The target was the crossover junction endodeoxyribonuclease RusA from Moraxellaceae, an enzyme that cuts four-way DNA junctions; the chain modelled may be a single domain of it.

Target sequence: MSEKLIFSEVLPFPPSVNKYWRMGKTWDGKRVTHLSSEAKTFTKEVAVIVAKKAGTTYSAKRLKGEFILHPKTKTKIDIDNRLKGLLDAMQKAYLYADDEQFDEITIRRGSVIKGGSVEVRIWEI

The site combined helix residues (among them Lys40, Lys44, Lys84, Asp88, Gln91 and Lys92), strand residues (Trp21, Thr33, Leu35) and two loop tyrosines, Tyr58 and Tyr94. It therefore offered positive charge beside aromatic and nonpolar surface. The binder was a nanobody, numbered sequentially along its chain.

Starting nanobody: EVQLVESGGGLVQPGGSLRLSCTTSTSLDDDFNMGWYRQAPGKQRELVASINGYGRAIYADSMKGRFTISRDNARNTVFLEMNNLTTEDTAVYYCNAKDFSGGFGRRDYWGQGTQVTVSS

Predicted structure:
């Protein structure tokens, strides 16, 4: 079966999993988790780009994804801990129904770019 | 914990229209994706329409432009306008909230459903 490219864009650099959620407490001392300000900003930026660039694309089919992370600096980073936030933001943006739709994911380190970024390509398979 | 209350269901003749409403117990903000699903007897629950926190709406192909989803965050309400109804639209319609504000994965909340019956 031929693969169909459904999305090819550059997105902002995803926050690491360590900066995606923050632990907090309710007024009665109960532990809760909420999105960090960094994650909220990233998620909103992704939603704007998807709304602007993806037209009516929303896929419930099986997916293949290619993600090239461009770090902000030469400082060593783990490329895999950026994936969860990226997939979650794209799902929330209604590019696809559920990140379990991915049968194949490739993630690579790219060159350093000021501010960082991620190149995203998604195919239906 | 989010509670969802649907209203606006009922009996309608073919070709008729209904407006479903879903009121939430918490403030709707951009962390919530809101949707309408339906389930006819003997069938699986299926997406009807969904709208994200930033206003992007998606529709199941079978709705063919007959249904419109909208949200009013100030009133904590999501609407489904249904036009040109047929007997095949008879189902229980469920409001859904996907909460992206907490931890790993989203949390799904469901209303109890409202019956829509299209019959002569």
């Amino acid at each position: 079966m031929s693969e169909k490219l459904i999305f090819s864009e550059v997105l902002p650099f995803p926050p690491s999993v360590n900066k995606y959620w923050r632990m907090g407490k309710t007024w009665d001392g109960k532990r809760v988790t909420h999105l960090s300000s960094e994650a909220k900003t990233f998620t909103k930026e992704v939603a704007v780009i998807v709304a602007k660039k993806a037209g009516t694309t929303y896929s419930a089919k099986r997916l293949k994804g290619e993600f090239i992370l461009h770090p902000k600096t030469k400082t060593k980073i783990d490329i895999d801990n950026r994936l969860k936030g990226l997939l979650d933001a794209m799902q929330k943006a209604y590019l696809y129904a559920d990140d379990e739709q991915f049968d194949e994911i490739t993630i690579r380190r790219g060159s350093v770019i000021k501010g960082g970024s991620v190149e995203v390509r998604i195919w239906e398979i | 914990e989010v509670q969802l209350v649907e209203s606006g269901g009922g009996l309608v003749q073919p070709g008729g229209s209904l407006r479903l409403s879903c009121t939430t117990s918490t403030s709707l903000d951009d962390d919530f994706n809101m949707g309408w699903y339906r389930q006819a007897p003997g069938k699986q629950r299926e997406l009807v329409a969904s709208i994200n926190g930033y206003g992007r709406a998606i529709y199941a192909d079978s709705m063919k432009g007959r249904f419109t989803i909208s949200r009013d965050n100030a009133r904590n309400t999501v609407f489904l306008e249904m036009n040109n109804l047929t007997t095949e639209d008879t189902a229980v319609y469920y409001c859904n909230a996907k909460d992206f504000s907490g931890g790993f994965g989203r949390r799904d909340y469901w209303g109890q459903g409202t019956q829509v019956t299209v019959s002569s």

In the starting model, CDR1 Asp31 formed salt bridges with target Lys40 and Lys92. CDR2 lay over target Tyr94, Tyr58 and the Lys44/Ala47 helix, and CDR3 ran along target Trp21 and Leu35. Structures and outcomes alike were computed, from predicted complexes judged at the interface, and none was measured; whether any design binds is unknown. Each step changed the best design so far, called the baseline.

## Step 1: Gly103 to Glu

This CDR3 swap was predicted to be advantageous, and Glu103 entered the baseline. Gly103 had made only slight contact with target Trp21 and Thr33. Glu103 packed against both, and its backbone hydrogen-bonded to target Thr33 and Lys84. A likely reason is simply that glycine has no side chain to offer this surface. Nearby, the backbone pairing of Ser101 with target Leu35 gave way to a bond with Trp21.

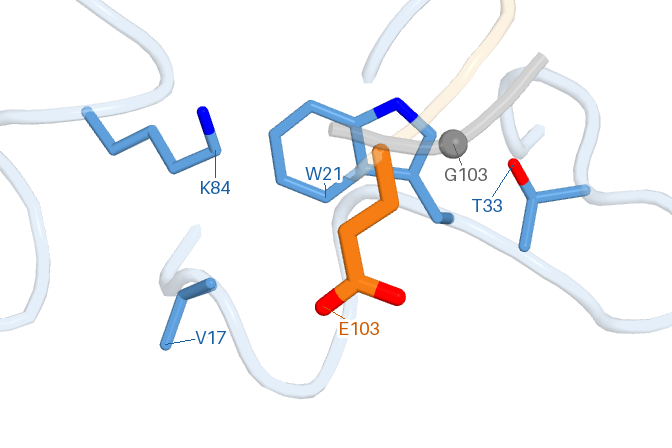
Gly103 to Glu near target Val17, Trp21, Thr33 and Lys84, with the old side chain gray, the new one orange and target residues blue. These views use one predicted model apiece and draw its polar contacts as dashes; the text counts only contacts that most of the models share.

## Step 2: Tyr54 to Asp, Ile58 to Phe, Glu103 to Val

Together these swaps were predicted to be severely damaging, so the baseline stood. In it, CDR2 Tyr54 packed on target Lys44 and Ala47, Ile58 packed on Tyr58 and Tyr94, and Glu103 covered Trp21 and Thr33. The triple variant had no reliably predicted placement, so its new contacts cannot be read. Asp54 would offer far less surface than tyrosine, which may have contributed, but the three effects cannot be separated.

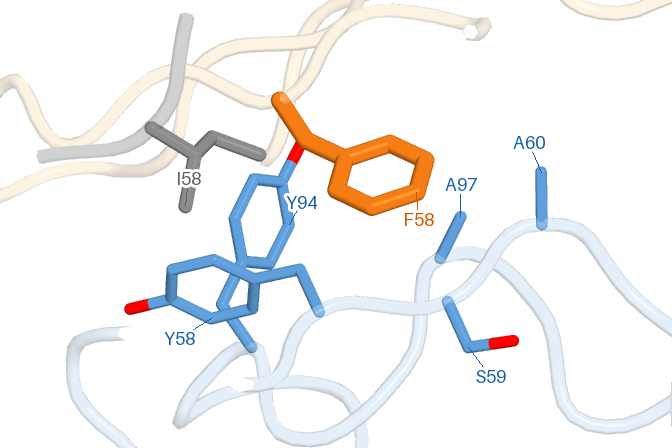
Ile58 to Phe, shown with target Tyr58, Ser59, Ala60, Tyr94 and Ala97.

## Step 3: Glu103 to Gln

This swap was predicted to be tolerated, with no clear change, and the baseline kept Glu103. Gln103 still packed on target Trp21 and Thr33 and kept its backbone bond to Thr33, though the one to Lys84 was lost. So was the backbone bond from Gly102 to target Trp21. Since glutamine is similar in size but neutral, the negative charge was probably not essential here.

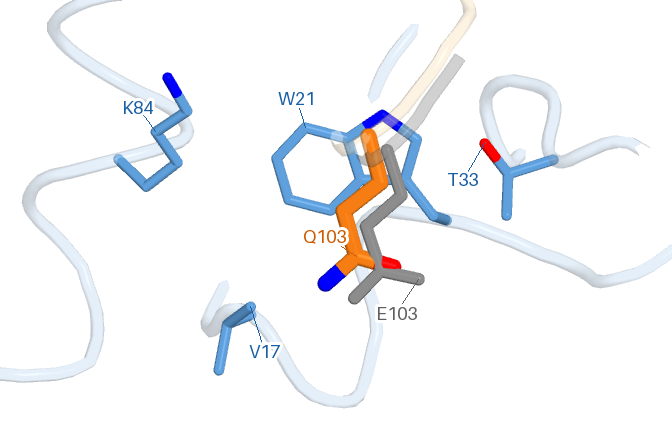
Glu103 to Gln beside target Val17, Trp21, Thr33 and Lys84.

## Step 4: Asp31 to Trp

The complex was predicted to be destabilized by this CDR1 swap, and Asp31 was retained. Asp31 had paired with target Lys40 and Lys92. Trp31 packed on both lysines and on target Leu35 and Thr43, gaining surface but giving up the salt bridges. The likely cost was the lost negative charge facing two positive residues. Contacts by Arg56, Ser101 and Glu103 also thinned.

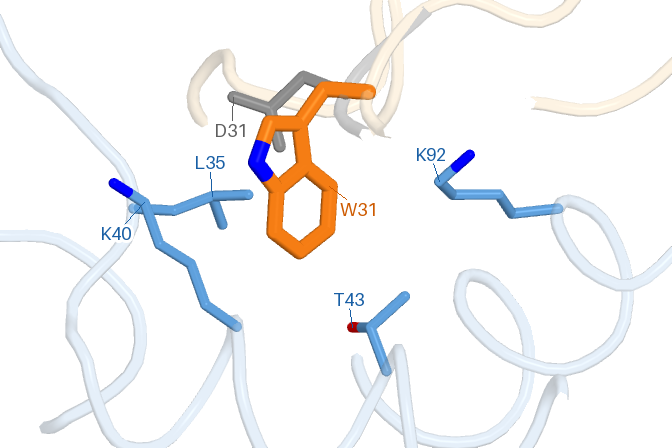
Asp31 to Trp among target Leu35, Lys40, Thr43 and Lys92.

## Step 5: Asn52 to Trp

Made alone, this CDR2 swap was predicted to be severely damaging; Asn52 stayed. The Asn52 side chain had hydrogen-bonded to the backbone of target Lys92 and packed on Tyr94. With Trp52 the model gave no trustworthy placement, so its contacts remain unknown. Tryptophan is much larger than asparagine and lacks its amide, so crowding, the lost polar contact or both may be to blame.

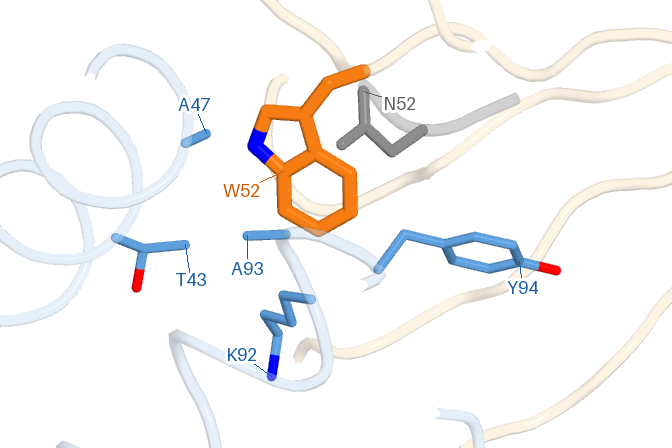
Asn52 to Trp near target Thr43, Ala47, Lys92, Ala93 and Tyr94.

## Step 6: Arg106 to Pro

Here the swap was predicted to stabilize the complex, and Pro106 joined Glu103 in the baseline. CDR3 Arg106 had formed a salt bridge with target Asp98, whereas Pro106 only grazed Asp88 and Gln91. Asn33 also lost its bond to target Tyr94, and Arg56 lost contacts with Val50 and the Tyr94 backbone. The contacts do not explain the gain; they show only that the salt bridge was dispensable in the model.

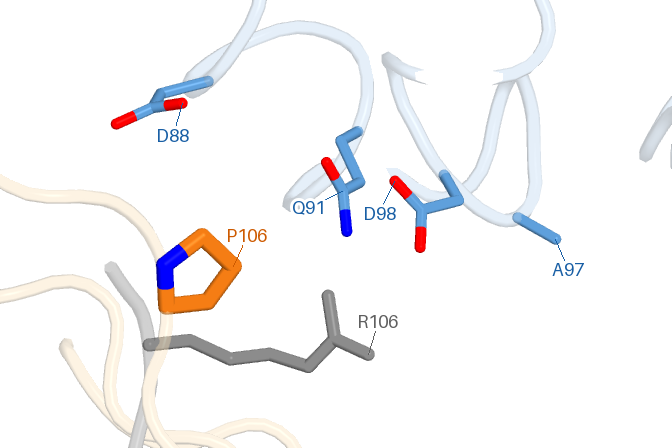
Arg106 to Pro, drawn with target Asp88, Gln91, Ala97 and Asp98.

## Step 7: Asp30 to Glu, Lys98 to Leu, Asp108 to Asn

As a group, these swaps were predicted to be tolerated, with little net effect, and none was carried forward. Glu30 in CDR1 kept the backbone hydrogen bond to target Lys92 that Asp30 had made. In CDR3, residue 98 made only marginal contact with target Gln91 before and after, and residue 108 had no steady contact either way. Such small changes in contact fit the neutral result.

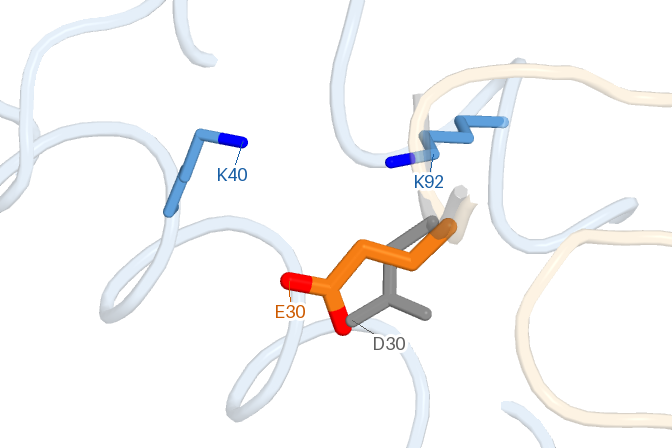
Asp30 to Glu alongside target Lys40 and Lys92.

## Step 8: Glu103 to Asp

This swap, too, was predicted to be tolerated, about level with the baseline, which kept Glu103. Asp103 packed on target Trp21 and Thr33 just as Glu103 did. The shorter acid evidently still reached the same two residues in the model.

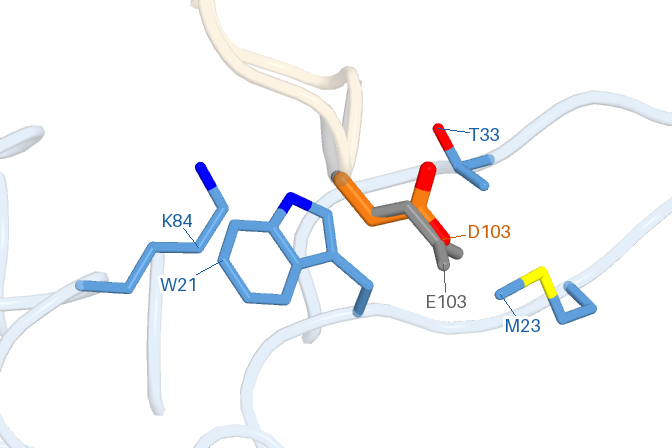
Glu103 to Asp, with target Trp21, Met23, Thr33 and Lys84.

## Step 9: Pro106 to Ile

No clear change was predicted for this swap, and Pro106 was kept. Ile106 made the same light contact with target Asp88 and Gln91. Elsewhere, Glu103 gained a backbone bond to target Thr33 while Asp31 lost its salt bridge with Lys92. Both side chains are modest in size and nonpolar, which may be why they were interchangeable.

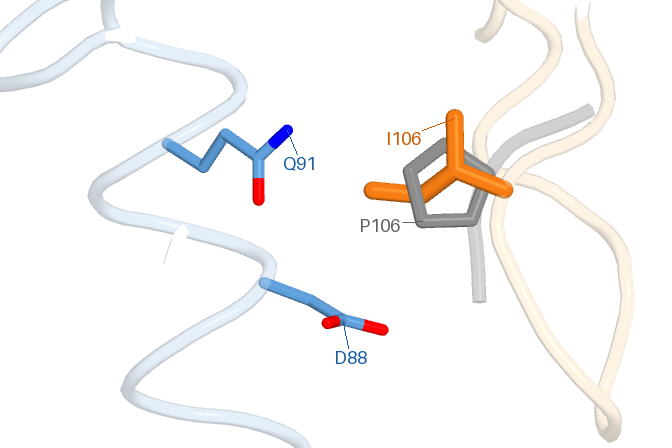
Pro106 to Ile at target Asp88 and Gln91.

## Step 10: Gly102 to Tyr

This CDR3 swap was predicted to be damaging, and Gly102 remained. The backbone of Gly102 had hydrogen-bonded to target Trp21; Tyr102 only brushed that residue. Arg56 also lost its packing on target Tyr94, although Asn33 gained a bond there. The missing Trp21 bond may have contributed, but Gln103 had cost the same bond without a predicted penalty, so the cause is uncertain.

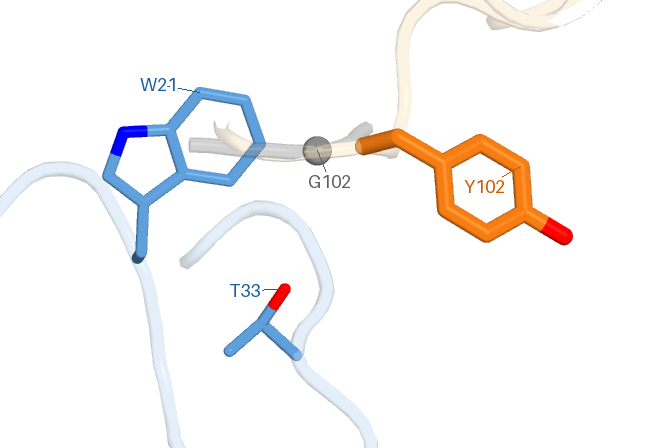
Gly102 to Tyr by target Trp21 and Thr33.

## Step 11: Arg56 to Ser, Gly102 to Leu, Glu103 to Leu

In combination, these swaps were predicted to be advantageous, and all three entered the baseline beside Pro106. Ser56 gave up the arginine's bonds to the backbone of target Gly55 and Thr57 but still packed on Tyr94. Leu102 kept the backbone bond to Trp21, and Leu103 packed on Trp21. Asn52 gained a backbone bond to Tyr94, while Asp31 lost its Lys92 salt bridge. Nonpolar leucine suits the tryptophan surface, but the gain cannot be assigned to any one swap.

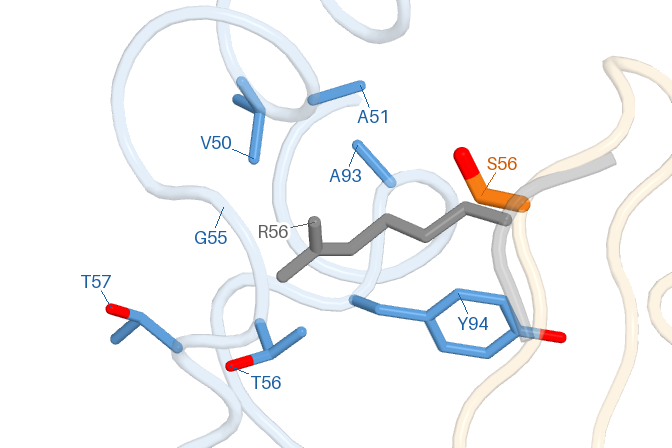
Arg56 to Ser, with target Val50, Ala51, Gly55, Thr56, Thr57, Ala93 and Tyr94.

## Step 12: Pro106 to Tyr

This single swap was predicted to destabilize the complex strongly, and Pro106 stayed. Tyr106 packed on target Gln91 and hydrogen-bonded to Asp98, more than Pro106 had managed. Yet Asp31 lost its packing on Leu35, Asn33 a bond to Lys92, and Gly105 its backbone bond to Lys84. The bulkier side chain may have disturbed its surroundings, though these losses hardly account for so large a drop.

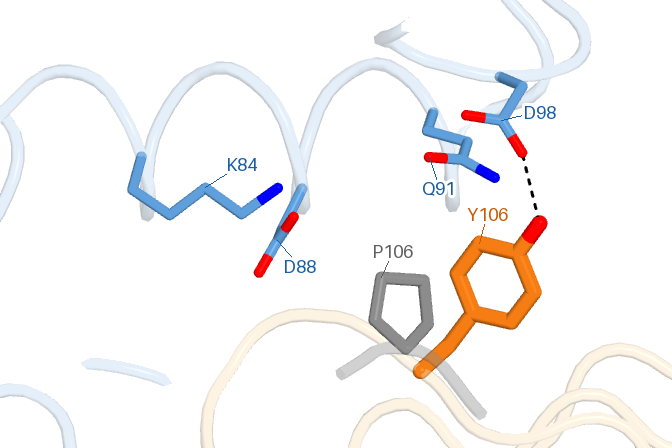
Pro106 to Tyr near target Lys84, Asp88, Gln91 and Asp98.

## Step 13: Asp31 to Ser, Ser50 to Ala, Ser56 to Arg

The trio was predicted to be damaging, leaving the baseline unchanged. Ser31 lost the salt bridge with target Lys40 and touched Lys92 only lightly. Ala50 still packed on Tyr94 but lost the serine's hydrogen bond to it. Arg56 packed on Ala51 and bonded to the backbone of Gly55, Thr57, Ala93 and Tyr94, which did not rescue the design. Loss of the charge at position 31 is a plausible factor, not an isolated one.

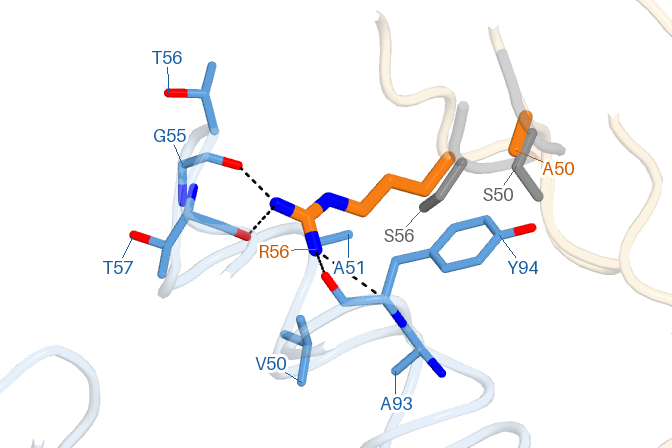
Ser56 to Arg and Ser50 to Ala around target Val50, Ala51, Gly55, Thr56, Thr57, Ala93 and Tyr94.

## Step 14: Leu103 to Phe

This swap was predicted to be tolerated, roughly matching the baseline, which kept Leu103. Phe103 packed on target Val17 as well as Trp21, and its backbone bonded to Thr33. Leucine and phenylalanine are both nonpolar, so either probably suits this patch; the extra contacts brought no clear predicted benefit.

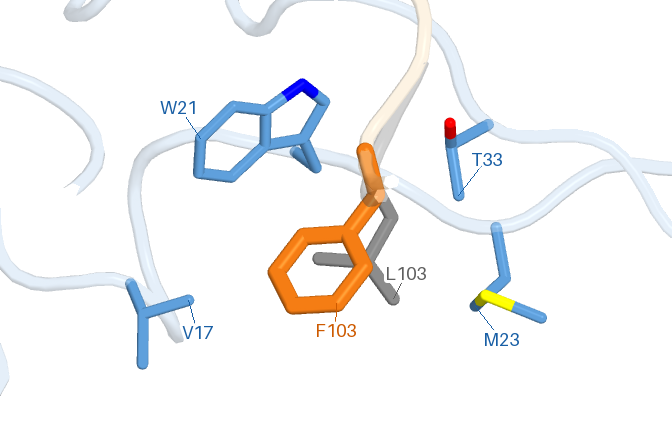
Leu103 to Phe against target Val17, Trp21, Met23 and Thr33.

## Step 15: Ser50 to Leu

Little difference was predicted for this CDR2 swap, and Ser50 was retained. Leu50 lost the serine's hydrogen bond to target Tyr94 but packed on both Tyr58 and Tyr94, while Tyr54 gained a bond to Thr43. Nonpolar contact with the two tyrosines may have offset the lost polar one.

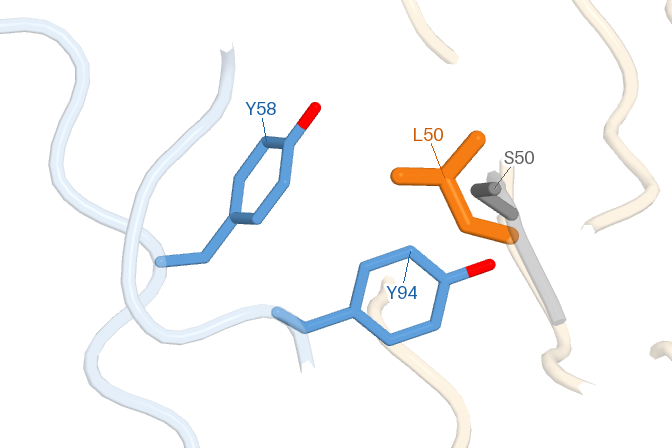
Ser50 to Leu facing target Tyr58 and Tyr94.

## Step 16: Asp30 to Trp, Ser50 to Met, Tyr54 to Asp

Combined, these swaps were predicted to be severely damaging, and none was adopted. The baseline had Asp30 bonded through its backbone to target Lys92, Ser50 bonded to Tyr94, and Tyr54 packed across Thr43, Lys44, Ala47 and Lys92. The variant's placement could not be predicted with confidence. Replacing Tyr54 with a small acid would forfeit much of that packing, but the share of each swap is unknown.

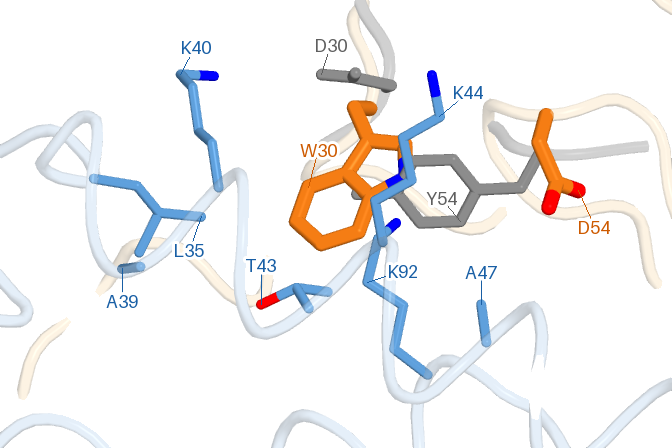
Tyr54 to Asp and Asp30 to Trp, laid onto the earlier design's pose, with target Leu35, Ala39, Lys40, Thr43, Lys44, Ala47 and Lys92.

## The resulting design

The best design was the baseline set at step 11, carrying Ser56, Leu102, Leu103 and Pro106. It was predicted to be far better than the starting nanobody, with a confidently modelled interface.

Best design: EVQLVESGGGLVQPGGSLRLSCTTSTSLDDDFNMGWYRQAPGKQRELVASINGYGSAIYADSMKGRFTISRDNARNTVFLEMNNLTTEDTAVYYCNAKDFSLLFGPRDYWGQGTQVTVSS

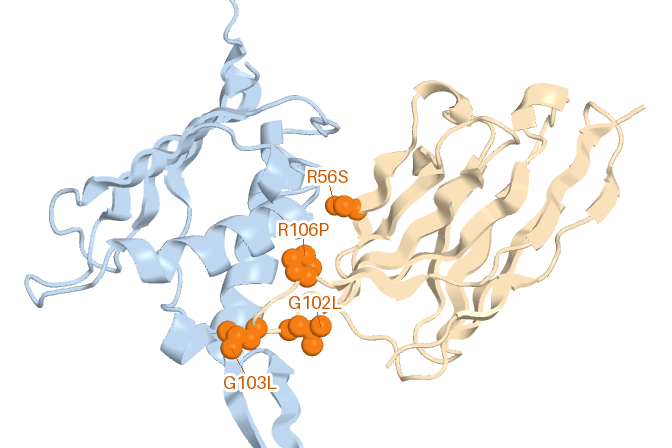
The whole complex, target pale blue and binder pale orange, with the side chains that differ from the start as orange spheres.

## What this target wants from a binder

The predictions favor an acid at binder position 31, facing target Lys40; both replacements fared worse, though one came in a group. They favor keeping Asn52, which touches Lys92 and Tyr94, and avoiding tryptophan there. Tyr54 appears valuable over the Thr43, Lys44 and Ala47 surface, since both groups containing Asp54 failed badly, but it was never tested alone.

Position 103 wants a side chain that can cover target Trp21. Acidic, amide and nonpolar versions all served, so contact seems to matter more than charge. At position 102, tyrosine is best avoided; leucine worked within a group. Position 106 favors a compact nonpolar residue such as proline or isoleucine over arginine or, especially, tyrosine. Position 50 accepts serine or leucine near Tyr58 and Tyr94. Serine at position 56 was adequate, and arginine's additional bonds earned no clear advantage.

More contacts did not reliably mean a better prediction: Trp31 and Tyr106 both gained packing in worse designs.